Mutating a minibinder against a bacterial cobalamin adenosyltransferase

Target sequence: MVTLADARRVIAAAEQKAGEIGQPMNIAVADAGGNLVAHVRMDGAWMGSVDISIKKAWTSRAFDIATKDLAPLSQPGKDFFGIHASNDGRVMIFAGGIPLKRDGQVVGAIGVSGGSGKQDHEVAEAGAKAF

Starting design, 94 residues: SDPEEEAAKQYFIDLLKQNGIDTSALDAANPDGLEDFLEALLEESPEKYELAKKLASQAAKKYVAQGAPVASLRMMIRIYMAFKKVDEEKEARQ

A model of the two together, with the target as the first chain:
């Protein structure tokens, strides 16, 4: 189970990485049910990325995949094209979502938004490593 | 287990059976035996492996087009990722 203490530890590590790369972020942590546990918006982070970070965490848990890896299989002509419109538009097909694993099982996810896809993934990765 | 996830897995298994692919190892195996099954299938018959991949692609497209539930789409993604992992492992051994 992803606890609030777990979520705070994950977010703190992600915030540190975001500060190191100079990119303010929104950072969300969801539990095994895809429910939000905690979210922070760093000062200066884009307001539009609040919802996006939460949906990246949800997407990553919903499909047990990093959203970076979902993107290439959901492009026009690919087998999962159209998945972005499913579930009332909650599916985010852009980098920044990573599953949180414990004992080989996905138990939650982190979602990061506010920079480039590469930056979002790097910040999410730093957070996930602290889990 | 999630009934929508199991139904999606069974849909794929039924497609394999209908196309002459023996799924007895998968039906009797542990719930997470998909990668092992696909690896064995590739070793036994690359032709049947490629057919299975085509059928998985067909199933995924159908489920996305129908707006299937999360659990069903998750199973289709899991099947896709299993093929991808087996392909990558084969390339790494070459």
């Amino acid at each position: 189970m992803v606890t609030l203490a777990d979520a705070r530890r994950v977010i703190a590590a992600a915030e540190q990485k975001a500060g190191e790369i100079g990119q303010p972020m929104n950072i969300a942590v969801a539990d095994a049910g895809g429910n939000l546990v905690a979210h922070v918006r760093m000062d200066g982070a884009w307001m539009g990325s609040v919802d996006i970070s939460i949906k990246k965490a949800w997407t990553s848990r919903a499909f047990d995949i990093a959203t970076k890896d979902l993107a290439p299989l959901s492009q026009p002509g690919k087998d999962f094209f159209g998945i972005h419109a499913s579930n009332d538009g909650r599916v985010m097909i852009f980098a920044g979502g990573i599953p949180l694993k414990r004992d080989g099982q996905v138990v939650g996810a982190i979602g990061v938004s506010g920079g480039s896809g590469k930056q979002d993934h790097e910040v999410a990765e730093a957070g996930a490593k602290a889990f | 287990s999630d009934p929508e996830e199991e139904a999606a897995k069974q849909y794929f298994i039924d497609l394999l059976k209908q196309n002459g692919i023996d799924t007895s190892a998968l039906d009797a195996a542990n719930p997470d035996g998909l990668e092992d099954f696909l690896e064995a299938l590739l070793e036994e018959s690359p032709e049947k492996y490629e057919l299975a991949k085509k059928l998985a692609s067909q199933a995924a497209k159908k489920y996305v087009a129908q707006g299937a539930p999360v659990a069903s789409l998750r199973m289709m993604i899991r099947i896709y990722m299993a093929f991808k992992k087996v392909d990558e492992e084969k390339e790494a051994r070459q």

The site on the target has a helical part, including Trp58, Ala62, Phe63, Leu73 and Ile83, and loops carrying Asp64, Ile65, Asp79, Phe80 and Gly82. It is largely hydrophobic, with the aspartates offering polar partners, and the binder meets it with its fourth and fifth helices. All structures and outcomes here are computed, and none has been checked by experiment. Mutations always refer to the binder.

1. With p.Arg74Asn, predicted binding is weaker than in the starting design. Asparagine keeps the hydrogen bond to the backbone of target Ala62 and the packing on target Phe63, but no longer touches target Asp64. Binder Arg78 also loses its salt bridge to that aspartate, so the cost probably lies in leaving this acidic spot unpartnered.

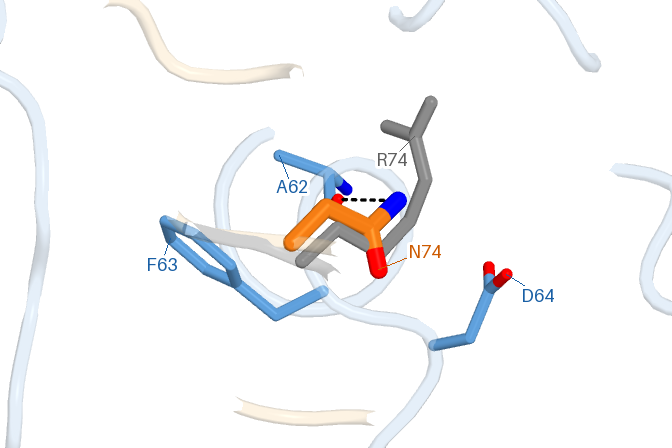
p.Arg74Asn beside target Ala62, Phe63 and Asp64, with the old side chain gray, the new one orange and target residues blue. Here and below, any dashes link polar atoms that lie close in one sampled model; only those that persist from model to model count as bonds in the text.

2. The p.Met81Phe candidate ranks about level with the start. In helix 5, methionine lies against target Ile65, whereas the ring rests on target Leu73. One hydrophobic contact seems to substitute for the other, and methionine stays.

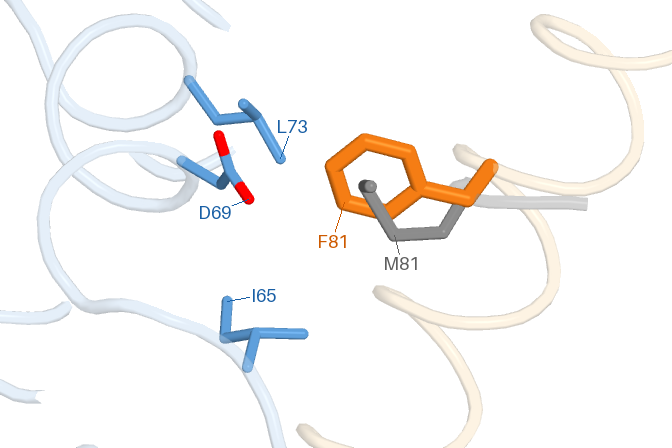
p.Met81Phe with target Ile65, Asp69 and Leu73.

3. Together, p.Ile77Met/p.Met81Thr are predicted to impair binding severely. Met77 keeps the isoleucine's contacts with target Phe63 and Phe80 and adds Ile65 and Leu70, while binder Lys61 gains a salt bridge to target Asp79. The short, polar Thr81, however, loses hold of target Ile65. Either that loss or a poorer fit at 77 could be responsible; extra contacts alone evidently do not make a better design.

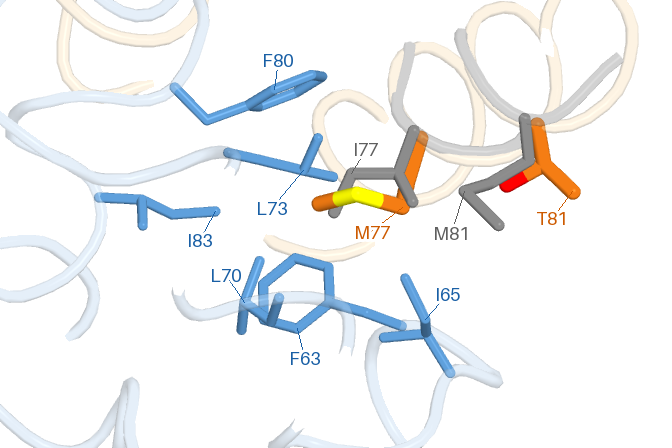
p.Ile77Met/p.Met81Thr among target Phe63, Ile65, Leu70, Leu73, Phe80 and Ile83.

4. p.Lys61Thr leaves predicted binding essentially unchanged. The helix 4 lysine leans on target Asp79, which threonine only grazes, so this contact appears to contribute little. The mutation is not kept.

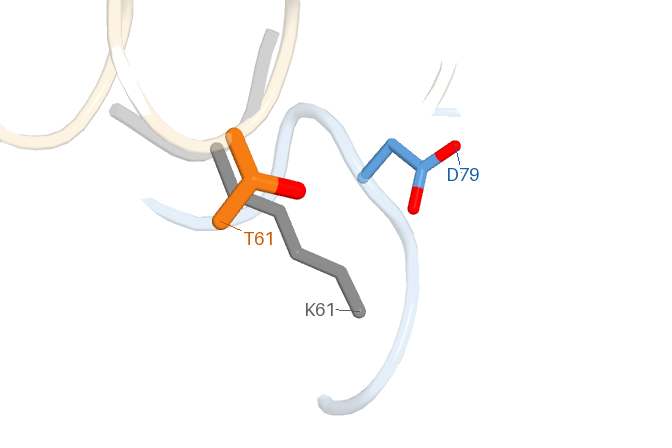
p.Lys61Thr next to target Asp79.

5. The pair p.Ala60Val/p.Val64Ala ranks worse. Val60 adds target Asp79 to its contact with Phe80, but Ala64 gives up target Phe80 and Gly82 and only brushes Asp79. Binder Lys61 also leaves that aspartate, while binder Ile77 picks up target Ile65. Shifting bulk along helix 4 may spoil its fit to the loop, though neither mutation is tested alone.

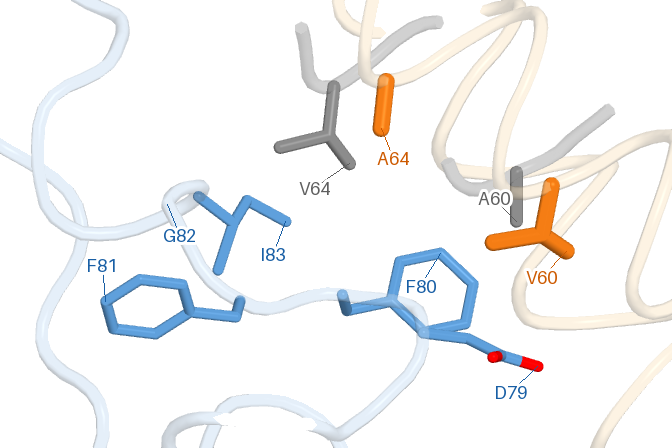
p.Ala60Val/p.Val64Ala along target Asp79, Phe80, Phe81, Gly82 and Ile83.

6. For p.Lys61His/p.Val64Met, the ranking hardly moves. His61 adds a hydrogen bond to target Asp79, and Met64 extends beyond target Phe80 and Gly82 to Ile83. Binder Leu73 loses its own contact with target Ile83, so the packing may simply be redistributed. The starting design remains the best so far.

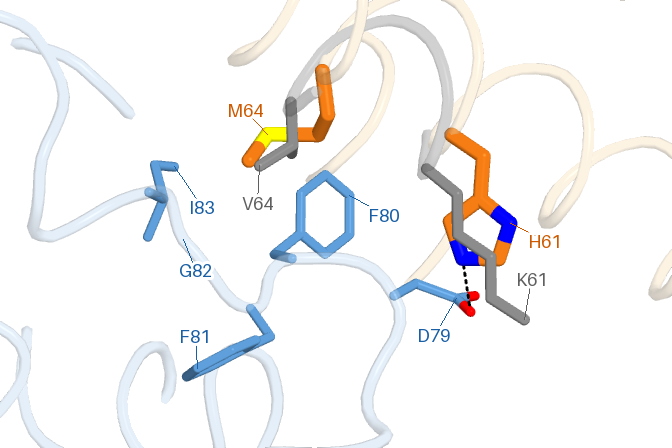
p.Lys61His/p.Val64Met along the target stretch from Asp79 to Ile83.

7. p.Tyr63Phe is predicted to improve binding. Neither ring at this helix 4 position makes a lasting contact with the target, so the interface offers no explanation. Removing the hydroxyl might help the binder's own packing, but that is conjecture. This becomes the best design so far.

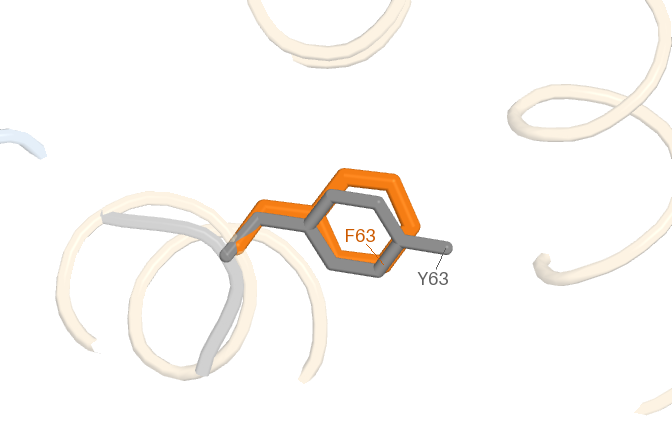
p.Tyr63Phe, with no target residue near enough to draw.

8. Added to that design, p.Leu34Ile/p.Tyr80Ala are expected to enhance affinity. Position 34, in helix 3, is off the interface before and after. In helix 5, tyrosine touches target Leu73 and Phe80, whereas alanine keeps only Phe80, and binder Met81 gains a contact with target Asp69. Losing the bulky ring may let the helix settle better, although the credit cannot be divided between the mutations. Both are carried forward in the new best design so far.

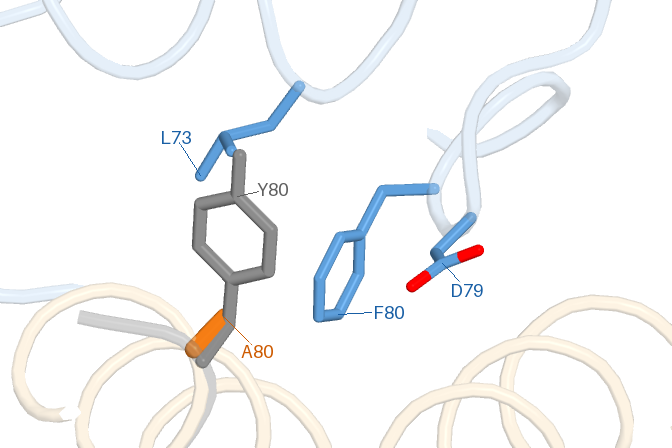
p.Tyr80Ala facing target Leu73, Asp79 and Phe80.

9. With p.Asp2Ser/p.Ala25Gly, predicted binding is much the same. These positions, in the N-terminal loop and helix 2, engage the target in neither form, and the mutations are dropped.

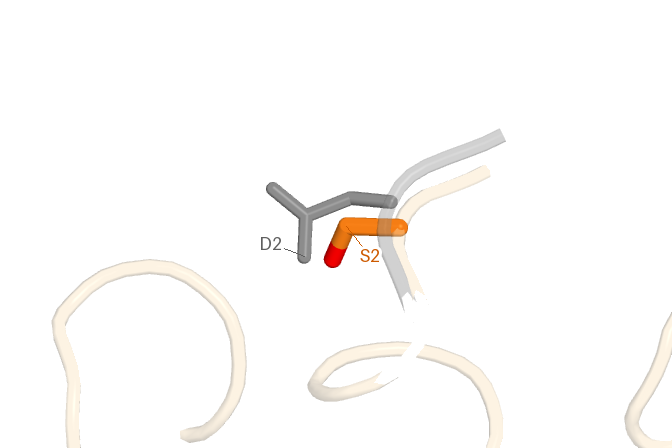
p.Asp2Ser, with no target residue close enough to show.

10. p.Ala71Pro makes no appreciable difference to the ranking. Neither residue holds a target contact. Proline usually disrupts helices, but it is probably tolerated this near the start of helix 5. Alanine is retained.

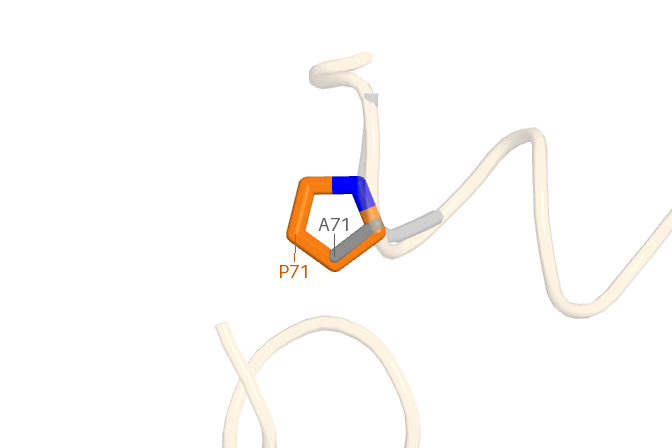
p.Ala71Pro, with no target residue in drawing range.

11. The p.Met76Leu candidate ranks alongside the best design so far. Both side chains lie against target Phe80 from helix 5, suggesting that either aliphatic shape serves this ring. Methionine stays.

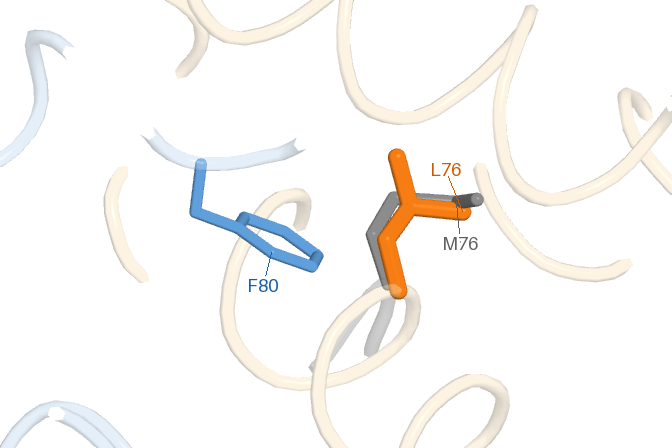
p.Met76Leu against target Phe80.

12. p.Arg74Ile is expected to reduce affinity sharply. In the best design so far, the arginine hydrogen-bonds to the backbone of target Ala62, packs on Phe63 and Asp64, and forms a salt bridge with Asp64, despite the like charge of target Arg61 nearby. With isoleucine, the binder cannot be placed reliably, so new contacts cannot be read. A purely hydrophobic side chain can supply neither polar interaction, which may be why it fares worse than asparagine did.

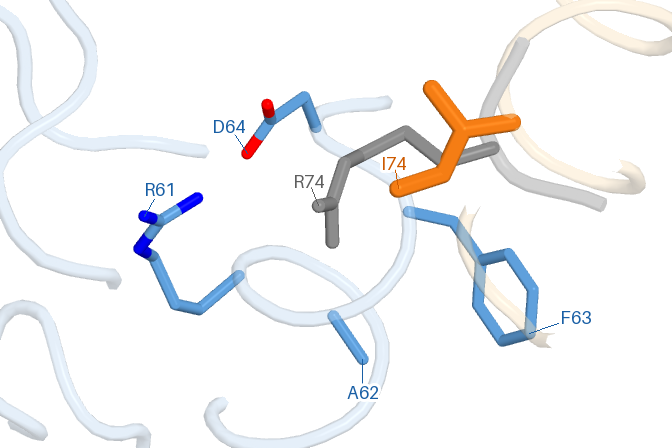
p.Arg74Ile with target Arg61, Ala62, Phe63 and Asp64.

13. The combination p.Lys9Leu/p.Ala28Pro has little effect on predicted binding. Old and new residues alike, in helices 1 and 2, lack steady target contacts. Neither mutation is kept.

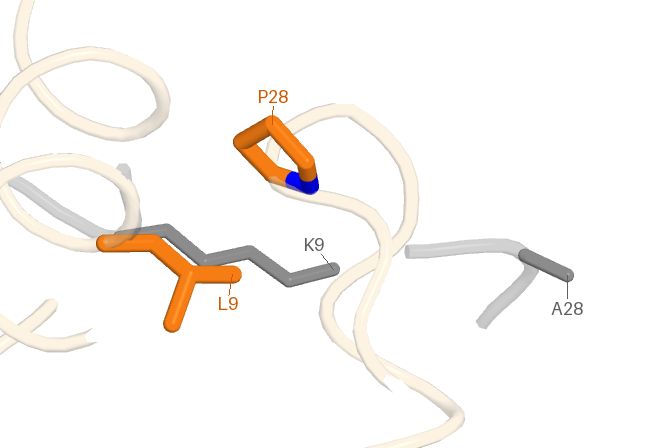
p.Lys9Leu/p.Ala28Pro, with no target residue near enough to appear.

14. With p.Ser57Asn, predicted binding is far weaker. Like the helix 4 serine, asparagine hydrogen-bonds to target Asp79, and it also packs against it, while binder Ile77 gains target Leu70. The contacts show no obvious loss; perhaps the larger amide crowds a spot that suits a small hydroxyl.

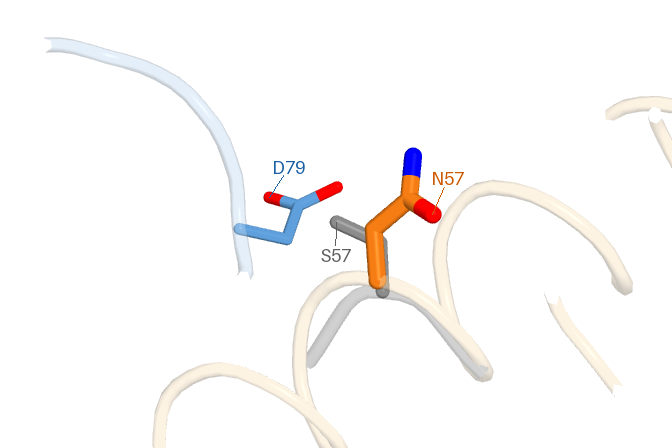
p.Ser57Asn beside target Asp79.

15. p.Lys90His ranks about the same as the best design so far. Near the end of helix 5, neither side chain engages the target, and lysine stays.

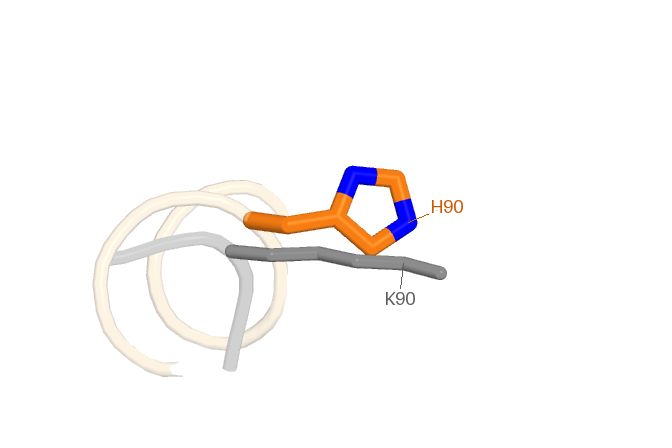
p.Lys90His, with no target residue close enough to draw.

16. The charge reversal p.Lys85Glu leaves expected affinity about where it was. This helix 5 position has no regular target partner with either charge, and the mutation is not adopted.

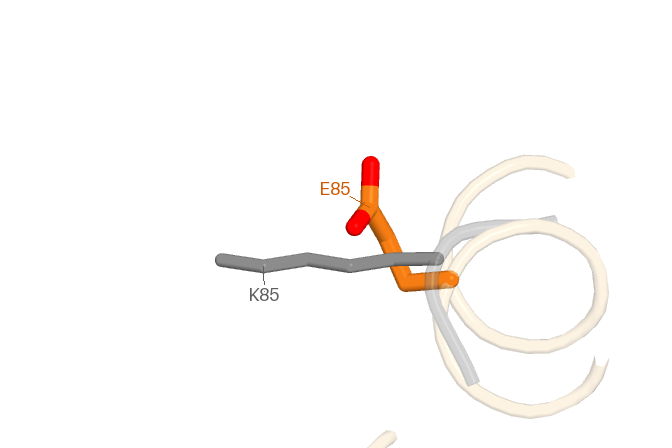
p.Lys85Glu, with no target residue near enough to show.

17. The p.Val70Pro/p.Ile77Val candidate is predicted to impair binding. Pro70 keeps target Trp58 but trades Ala62 and Phe63 for Asn87, and Val77 keeps target Ile65 and Phe80 but also loses Phe63. Binder Arg74 gains packing on target Ala62, while binder Met81 loses target Asp69. Since both mutations withdraw from target Phe63, poorer coverage of that ring is a plausible shared cause.

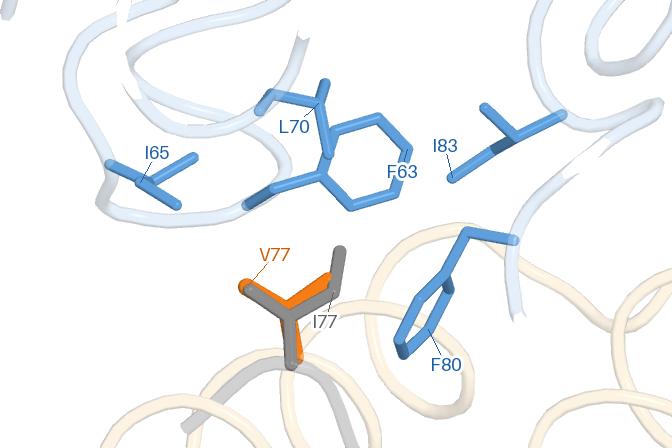
p.Ile77Val among target Phe63, Ile65, Leu70, Phe80 and Ile83.

18. p.Ser57Lys ranks worse. The serine's hydrogen bond to target Asp79 gives way to a salt bridge and packing with the same residue. As with asparagine, extra bulk may be the trouble, with the complementary charge perhaps making this loss the milder one. Serine stays.

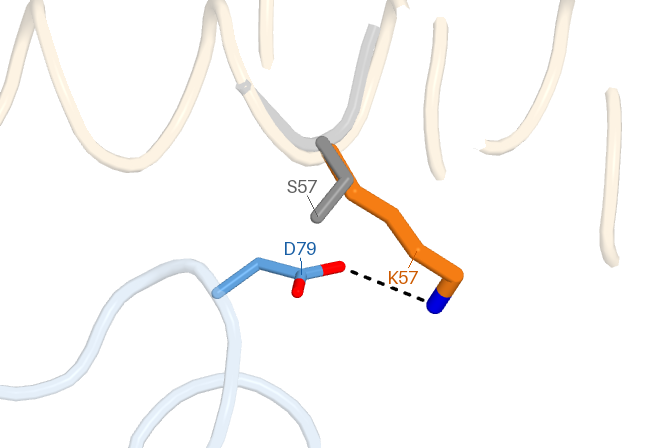
p.Ser57Lys beside target Asp79.

The best design overall is candidate 8, carrying p.Leu34Ile/p.Tyr63Phe/p.Tyr80Ala. It ranks far better than the start, and its interface is predicted with confidence.

Final sequence: SDPEEEAAKQYFIDLLKQNGIDTSALDAANPDGIEDFLEALLEESPEKYELAKKLASQAAKKFVAQGAPVASLRMMIRIAMAFKKVDEEKEARQ

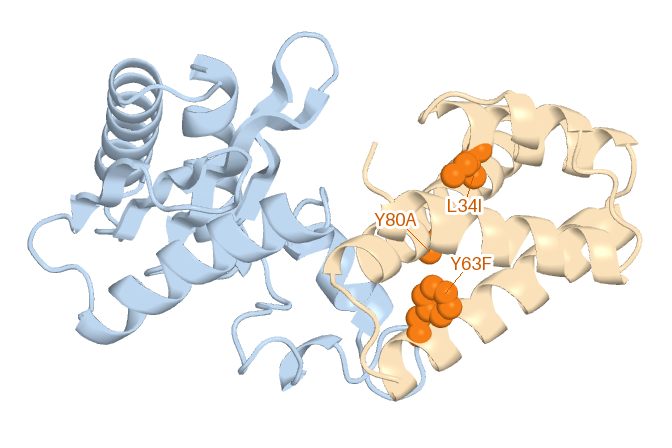
The final complex, with the target pale blue, the binder pale orange and side chains that differ from the start as orange spheres.

The predictions favor a binder that covers the target's exposed phenylalanines with mostly aliphatic side chains. Binder Val70, Leu73 and Ile77 meet target Phe63, while binder Ala60, Val64, Met76, Ile77 and Ala80 surround target Phe80. Leucine serves as well as methionine at binder position 76, and phenylalanine as well as methionine at 81. Alanine at 80, introduced alongside Ile34, and phenylalanine at 63 belong to the favored design, though their roles remain uncertain.

The polar anchors are more particular. The models prefer arginine at binder position 74, reaching both the target's Ala62 backbone and Asp64, and a small serine at 57 for target Asp79, whereas binder position 61 is permissive. They argue against shorter, uncharged residues at 74, larger ones at 57, and paired mutations that strip hydrophobic contact from target Phe63 or rearrange the packing around target Phe80 and Ile65, even when new contacts appear in exchange.